A binder for the bacterial hydrogenase maturation factor HypA faces a mixed chemical problem. The site, built from helices and adjoining loops, sets leucines and aromatic rings among charged side chains, so a partner has to cover greasy surface without stranding charges away from water.

The target sequence is: MKHAKVYFLQRYFKHPPGNVRMHELPVMKSILDIVLKQAAIHNVRSVRAVQLEVGLLSDLEAQWMQRYFDYLSRGTLAQEAELKIQWNPIVFRCQECGKSFEAERKMLPDVACPACGRKHLSLVSGREYRIRNLEVE

The starting binder, a 63-residue minibinder with two helices, is: MKSRDDMTEEEIDEFIDEELEDLEEYAVENNLSDEEKEEFRDIIKDFRDFLYEERRERLARNQ

Modelled complex:
Amino acid sequence: MKHAKVYFLQRYFKHPPGNVRMHELPVMKSILDIVLKQAAIHNVRSVRAVQLEVGLLSDLEAQWMQRYFDYLSRGTLAQEAELKIQWNPIVFRCQECGKSFEAERKMLPDVACPACGRKHLSLVSGREYRIRNLEVE
Amino acid sequence: MKSRDDMTEEEIDEFIDEELEDLEEYAVENNLSDEEKEEFRDIIKDFRDFLYEERRERLARNQ
């Protein structure tokens, strides 16, 4: 049996508003629904892994993502699929000068634009999630 | 923060109660319908039994 990949075209790329903590359950249910739809379209026999990109500021935890996914996927083509997570960096844009820059999580309450020193920033990356591809049979 | 692999049944119950609380905030901020919120609530409650089962399997393997 040969493994294949089904690639996504950024179908589910979300930026939740404000600083609201994302919750693993709604995220994993949404991901599973998409995975099963794509599995059906491509007539696959099973899903072995789901490759995800997840922002470092999502507050999602890989252990709970996998446990919710394991529960939700029972009895489906995606049962026991492994989540393979790539964590995306935190990127801000300064609203005063327009410069984009990466930040480390530990700096966040006090982060300022490295070019102009202002703290009027918008988040460009770090809270999104998306499915990159599926590893299937 | 306690490792989730080491949770007792009481700690699992406390975790589930926290998840139900977090769902209330999530539902408001994401404009979930009452039906969507109730569906997620039911899933979280049933997830407690799933975690108990996973714990039992883990403990059996470590015997």

Every structure and binding outcome here comes from computation, and none is measured. Each variant is made from the running best and compared with it, beginning with the starting binder. All substitutions are in the binder.

Problem: E53, in the binder's second helix, forms a salt bridge with target R74. Should E53L be avoided?

Solution: Yes, predicted binding drops. Leucine only grazes R74, and probably offers too little contact to repay the lost charge pair.

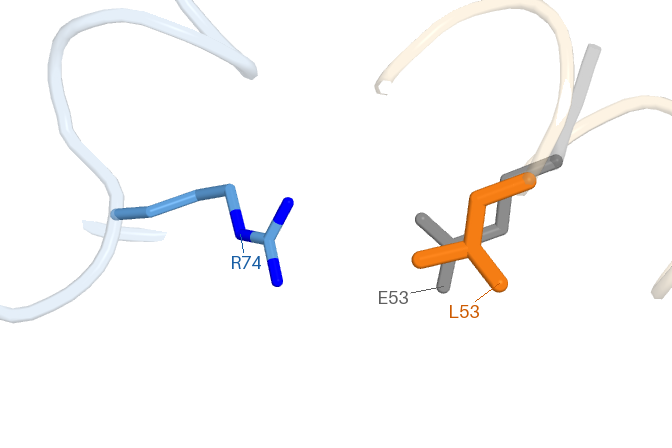
E53L beside target R74, with the old side chain in gray, the new one in orange and target residues in blue. Only one of the repeated predictions is pictured each time, with dashes for its possible hydrogen bonds; the text counts only contacts that most of the models share.

Problem: In the second helix, F40 rests on target L25 and P26, F50 on target D70, Y71 and R74, and L51 on target W64, while R58 lies near the like-charged target R67. Would you keep a variant with F40H, F50L, L51D and R58L, or drop it?

Solution: Drop it; predicted binding suffers badly. The binder shifts, with H40 hydrogen bonding to target S30 and the P26 backbone, and L58 reaching target Y68 and Y71. L50 retains only Y71, D51 has no stable partner, and binder R4 and D5 lose their salt bridges. Weakened hydrophobic packing is a plausible cause, though no single substitution can be blamed.

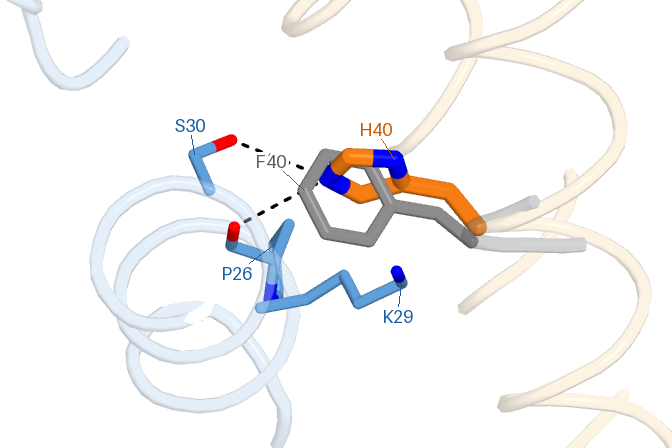
F40H with target P26, K29 and S30, the old binder superimposed on the new pose.

Problem: E19, in the first helix, hydrogen bonds to target Y68 near the like-charged E24. Binder E39 and E53 pair with target K29 and R74, and F40 covers target L25 and P26. If we introduce E19L, E39K, F40R and E53N, should we expect improvement?

Solution: No, expect a steep decline. The model cannot place this variant reliably, so its contacts are unknown. Bringing positive charges toward target K29 while removing salt bridges may contribute.

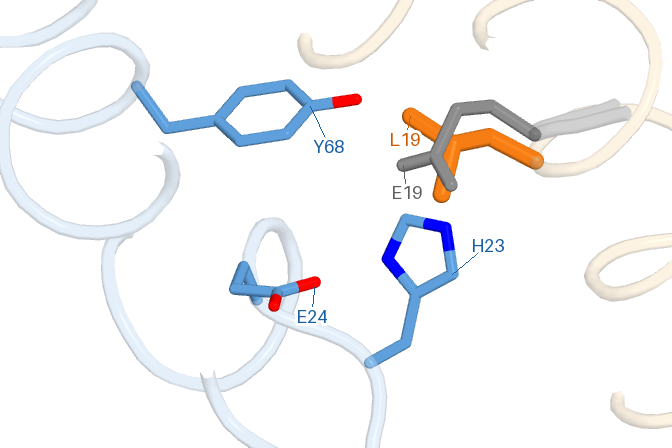
E19L overlaid on the earlier pose, with target H23, E24 and Y68.

Problem: R4, in the binder's opening loop, pairs with target E61 and lies against Q63 and W64. Binder F15 also touches W64, E19 bonds to target Y68, and E38 has no lasting contact. Would the binder fare better or worse after R4K, F15L, E19M and E38D?

Solution: Much worse, the prediction says, and no dependable pose emerges. The substitutions look mild, but together they trim the side chains around target W64 and remove the carboxylate that bonds to Y68, which may be the cost.

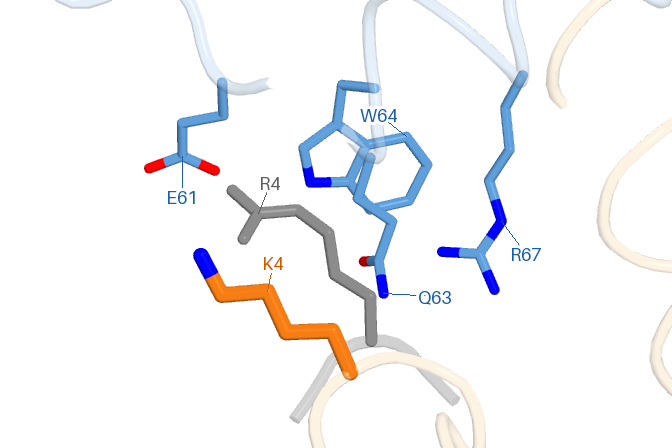
R4K overlaid on the earlier pose, with target E61, Q63, W64 and R67.

Problem: Binder F47 sits among target W64, R67, Y68 and Y71. D46 touches target Y71, E19 bonds to Y68, and R58 is near R67. Are E19I, D46Y, F47L and R58K tolerated without loss of affinity?

Solution: No, much predicted affinity is lost, and the binder's position becomes uncertain. Leucine may fill the aromatic cluster less well than phenylalanine, but its effect cannot be separated from the others.

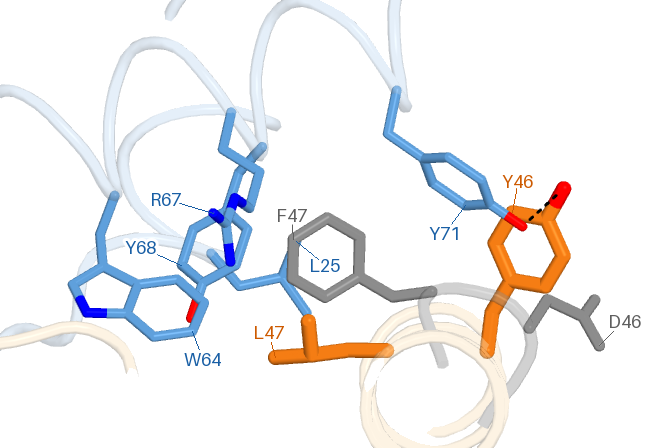
F47L and D46Y with target L25, W64, R67, Y68 and Y71.

Problem: E54, in the second helix, forms a salt bridge with target R67 and sits near the like-charged D70. Should E54W be avoided?

Solution: Yes, modelled binding falls sharply. Tryptophan lies against R67, as binder L51 now does, but the salt bridge is gone. Binder R4 also leaves target W64, and I43 leaves target L72. The charge pair seems more useful here than a ring.

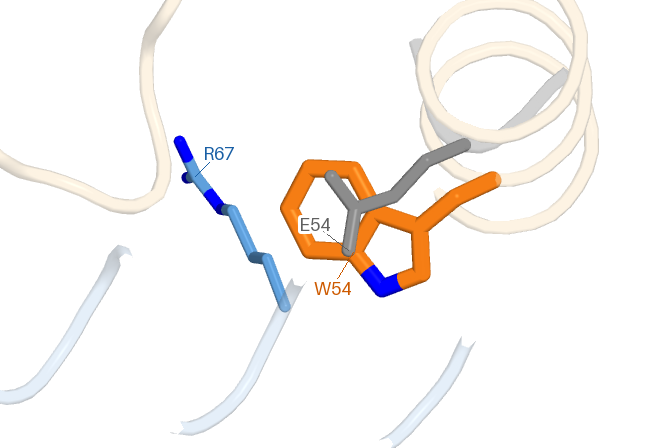
E54W beside target R67.

Problem: Binder F40 covers target L25 and P26. Would you keep an F40M variant or drop it?

Solution: Drop it; predicted binding weakens. Methionine holds L25 but misses P26, and farther away binder R4 loses target E61 and W64. A flat ring probably spans the leucine and proline better than a flexible chain.

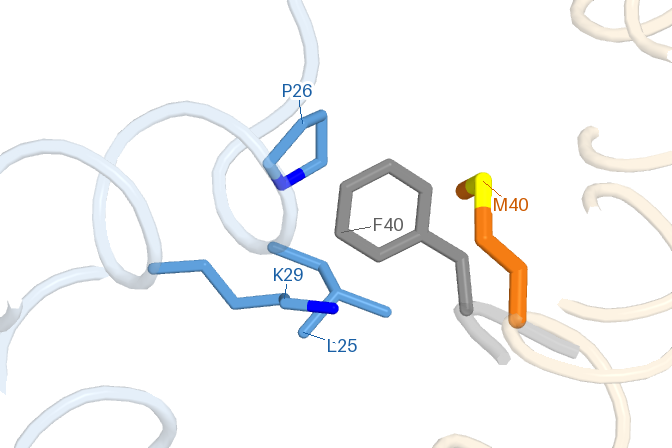
F40M with target L25, P26 and K29.

Problem: Binder E19 bonds to target Y68, E29 touches target V20, E39 pairs with target K29, and R58 is near target R67. If we introduce E19R, E29K, E39Q and R58V, should the binder improve?

Solution: No, a large decline is expected. R19 lands near the like-charged target R21, and binder K29 still touches V20, while Q39 and V58 find no regular partners. Binder R4 and D5 lose their salt bridges, with R4 now beside target R67. Added positive charge near target arginines is a likely contributor.

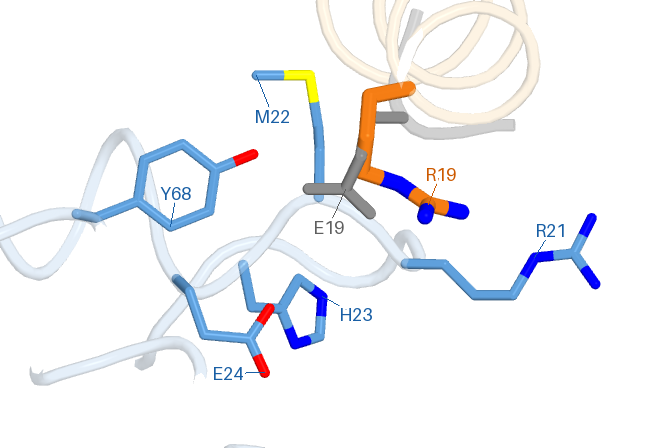
E19R with target R21, M22, H23, E24 and Y68.

Problem: Loop residue R4 pairs with target E61 and leans on Q63 and W64. Would the binder do better or worse after R4W?

Solution: Better, by prediction, and this variant becomes the running best. W4 packs against target W64 and R67 and makes a backbone hydrogen bond to Q63. Binder K2 gains a backbone bond to Q63 too, M1 reaches target E61, and L51 reaches R67. The broad indole seems to seat the loop well enough to outweigh the lost salt bridges of R4 and D5.

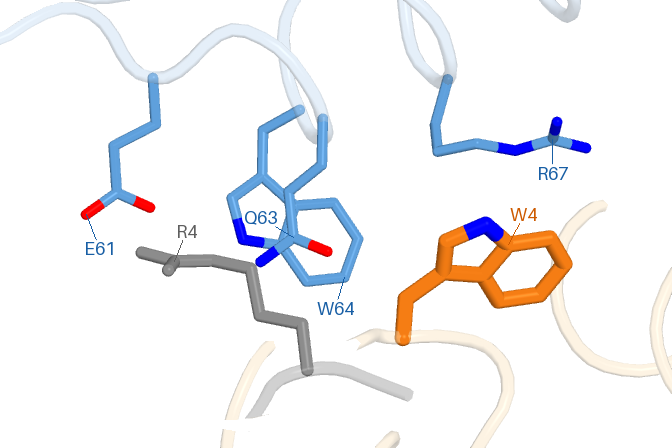
R4W with target E61, Q63, W64 and R67.

Problem: I44, in the second helix, touches target L25. Is I44L tolerated without loss of affinity?

Solution: Yes, predicted affinity is about unchanged, and the running best keeps I44. Leucine contacts L25 and also target Y68, while binder L51 slips off target R67. Either aliphatic shape appears adequate.

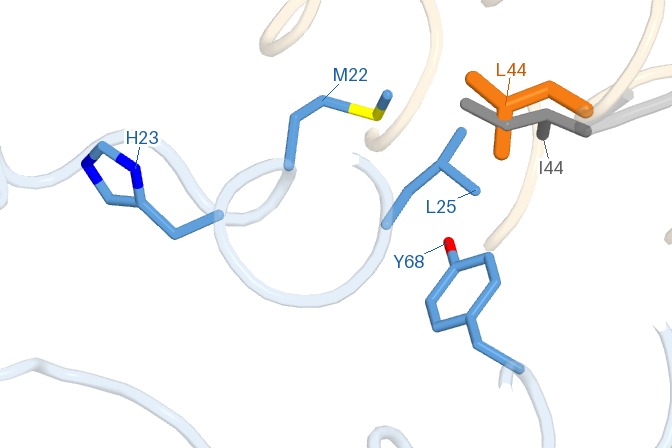
I44L with target M22, H23, L25 and Y68.

Problem: In the running best, E19 hydrogen bonds to target H23 and Y68, close to E24. Should E19W be avoided?

Solution: Yes, computed binding drops steeply, and no trustworthy pose remains. With only one substitution made, this points to position 19 itself. Tryptophan is probably too bulky and cannot reproduce glutamate's hydrogen bonds.

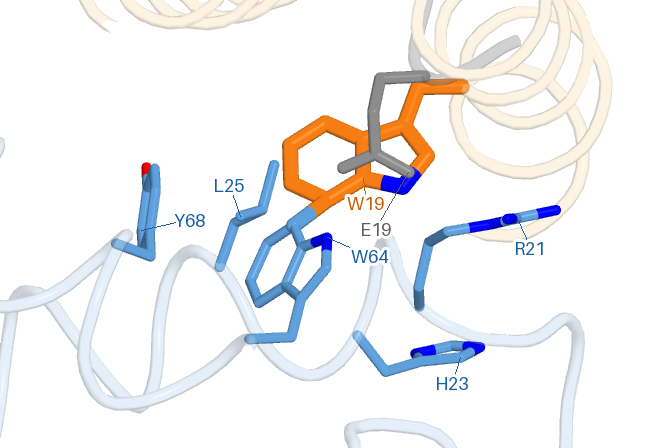
E19W with target R21, H23, L25, W64 and Y68.

Problem: Binder F50 lies against target D70, Y71 and R74. Would you keep an F50W variant or drop it?

Solution: Either way; predicted binding hardly shifts, so the running best stays. W50 touches the same residues. Elsewhere, binder K2 and W4 lose their backbone bonds to target Q63, while S3 gains one to target R67 and F15 reaches target Y68. These changes may roughly cancel.

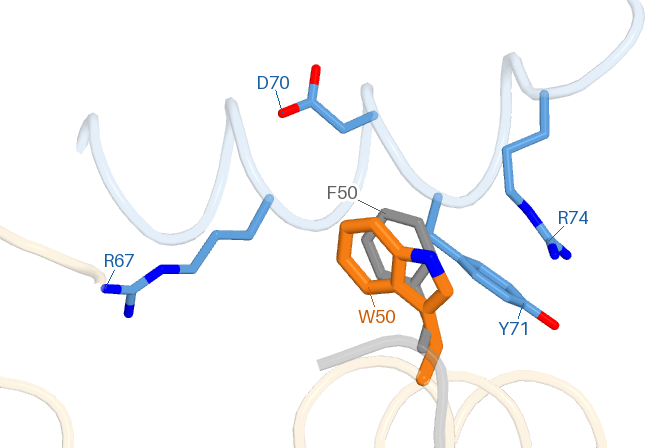
F50W with target R67, D70, Y71 and R74.

Problem: Binder M1 touches target E61, F40 covers target L25 and P26, F47 fills the target's aromatic cluster, and E53 pairs with target R74. If we introduce M1I, F40H, F47Q and E53K, should we expect improvement?

Solution: No, expect a severe decline, with no convincing placement of the binder. Both phenylalanines turn polar and a positive charge replaces the partner of R74; any of these could be responsible.

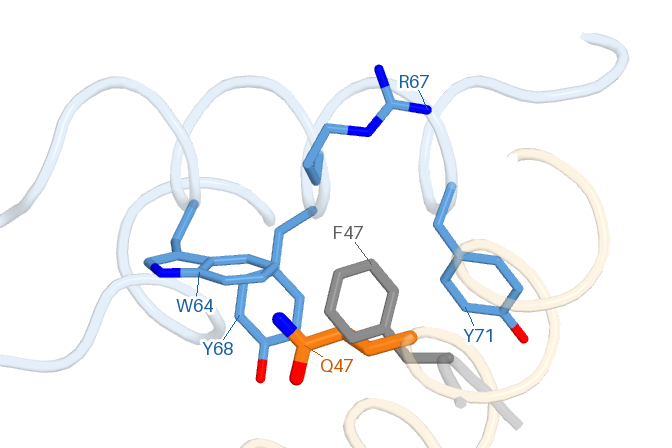
F47Q overlaid on the earlier pose, with target W64, R67, Y68 and Y71.

Problem: In the first helix, E19 bonds to target H23 and Y68, and Y26 rests on target M22, H23 and P26. In the second, F47 and L51 both touch target W64 and R67. Is binding better or worse after E19K, Y26R, F47M and L51I?

Solution: Far worse, apparently, as the model settles on no reliable pose. Losing aromatic rings from both helices while reversing the charge at 19 plausibly undermines the interface, though the individual effects are unknown.

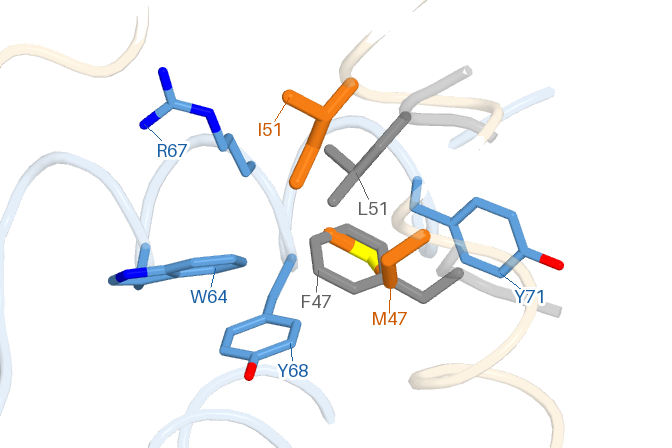
F47M and L51I with target W64, R67, Y68 and Y71.

Problem: Binder M1 touches target E61, S3 brushes target Q63, E29 bonds to the backbone of target R21, and F50 meets target D70, Y71 and R74. Are M1S, S3H, E29S and F50W tolerated without loss of affinity?

Solution: Yes, and predicted affinity even improves, so all four join W4 in the running best. S29 keeps the backbone bond and nestles against target V20 and R21, while W50 extends to target R67. S1 and H3 make only glancing contact, and binder E19 gains a backbone bond to target H23. Since F50W alone is neutral, the gain presumably involves the other substitutions or the combination.

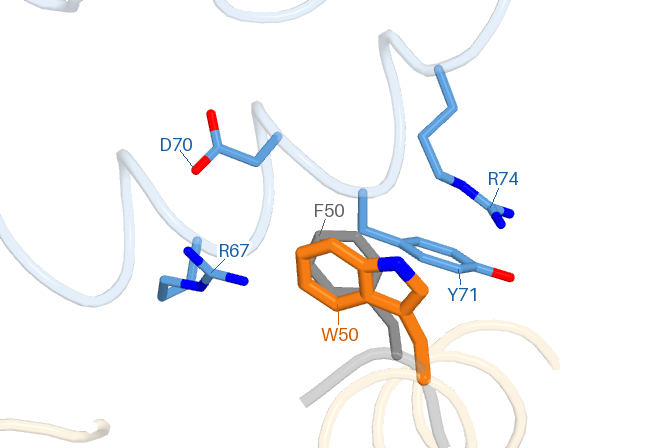
F50W with target R67, D70, Y71 and R74.

Problem: Binder W4 lies on target W64 and R67, with a backbone bond to Q63. Should W4Y be avoided?

Solution: Yes, predicted binding declines. Tyrosine settles against target Q66, R67 and D70, hydrogen bonding to D70, but leaves W64. Both backbone bonds to Q63 disappear, and binder W50 loses R67. An aromatic ring alone seems insufficient; the larger indole may be what holds the loop in place.

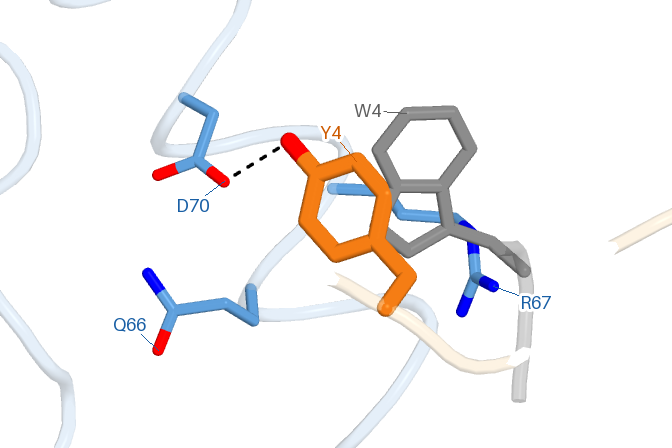
W4Y with target Q66, R67 and D70, the old binder superimposed on the new pose.

Problem: Binder E19 hydrogen bonds to target H23 and Y68 but remains near the negative E24. Would you keep an E19Q variant or drop it?

Solution: Either way; modelled binding is about the same, and E19 stays. Glutamine preserves those bonds and adds one to E24, which brings no clear benefit. Shape and hydrogen bonding appear to matter more here than negative charge.

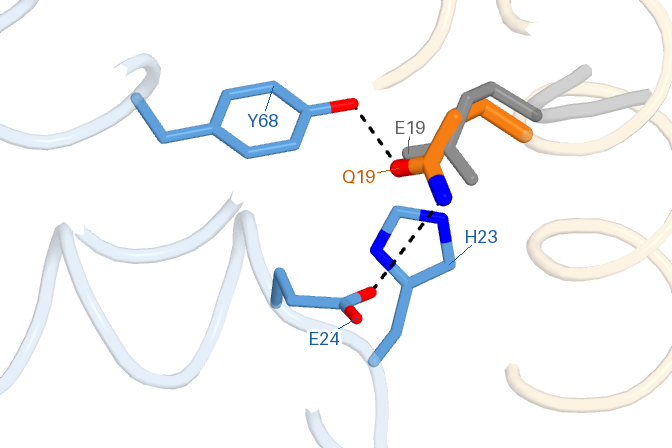
E19Q with target H23, E24 and Y68.

Problem: Binder D22 pairs with target R21, F40 covers target L25 and P26, D46 skims target Y71, and L51 touches target W64. If we introduce D22Y, F40I, D46W and L51Q, should the binder improve?

Solution: No, a large decline is predicted, and the pose is unresolved. The lost salt bridge, the missing ring at 40 and a polar group beside W64 are all possible causes.

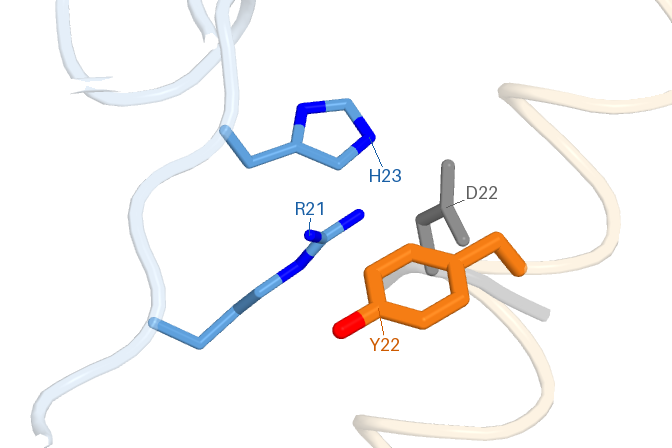
D22Y overlaid on the earlier pose, with target R21 and H23.

The overall best design carries M1S, S3H, R4W, E29S and F50W. It is predicted to bind far better than the starting binder, with a confidently modelled interface.

Its sequence is: SKHWDDMTEEEIDEFIDEELEDLEEYAVSNNLSDEEKEEFRDIIKDFRDWLYEERRERLARNQ

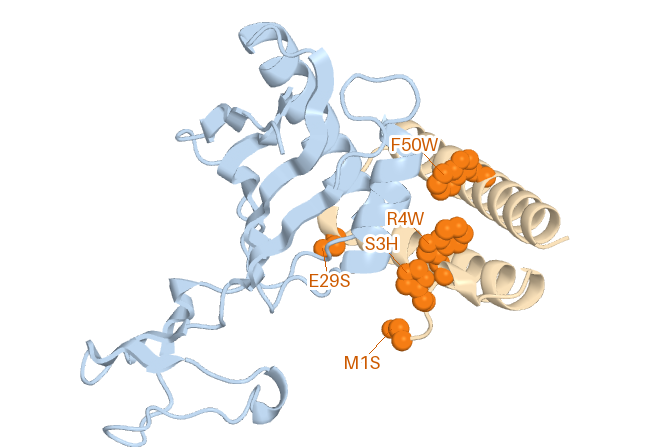
The final complex, with the target in pale blue, the binder in pale orange and the side chains that differ from the start as orange spheres.

For this target, the predictions favor hydrophobic cover of two patches. Around target W64, R67, Y68 and Y71, the binder uses W4, M7, F15, F47, W50 and L51. Tryptophan beats arginine and tyrosine at 4, and either phenylalanine or tryptophan serves at 50. F47 looks worth preserving, although it is only ever replaced alongside other residues. At target L25 and P26, the predictions favor phenylalanine at binder position 40, supported by Y26, I43 and either isoleucine or leucine at 44.

Among the polar positions, they favor glutamate or glutamine at 19 to hydrogen bond with target H23 and Y68. Binder D22, S29 and N30 hold target R21 through its charge and backbone. Glutamates at 53 and 54 are preferred to the hydrophobic replacements tried, although their salt bridges are not evident in the final model. The predictions argue against tryptophan at 19 or 54 and, less directly, against stripping rings from the hydrophobic patches or adding positive charge near target R21, K29 and R74.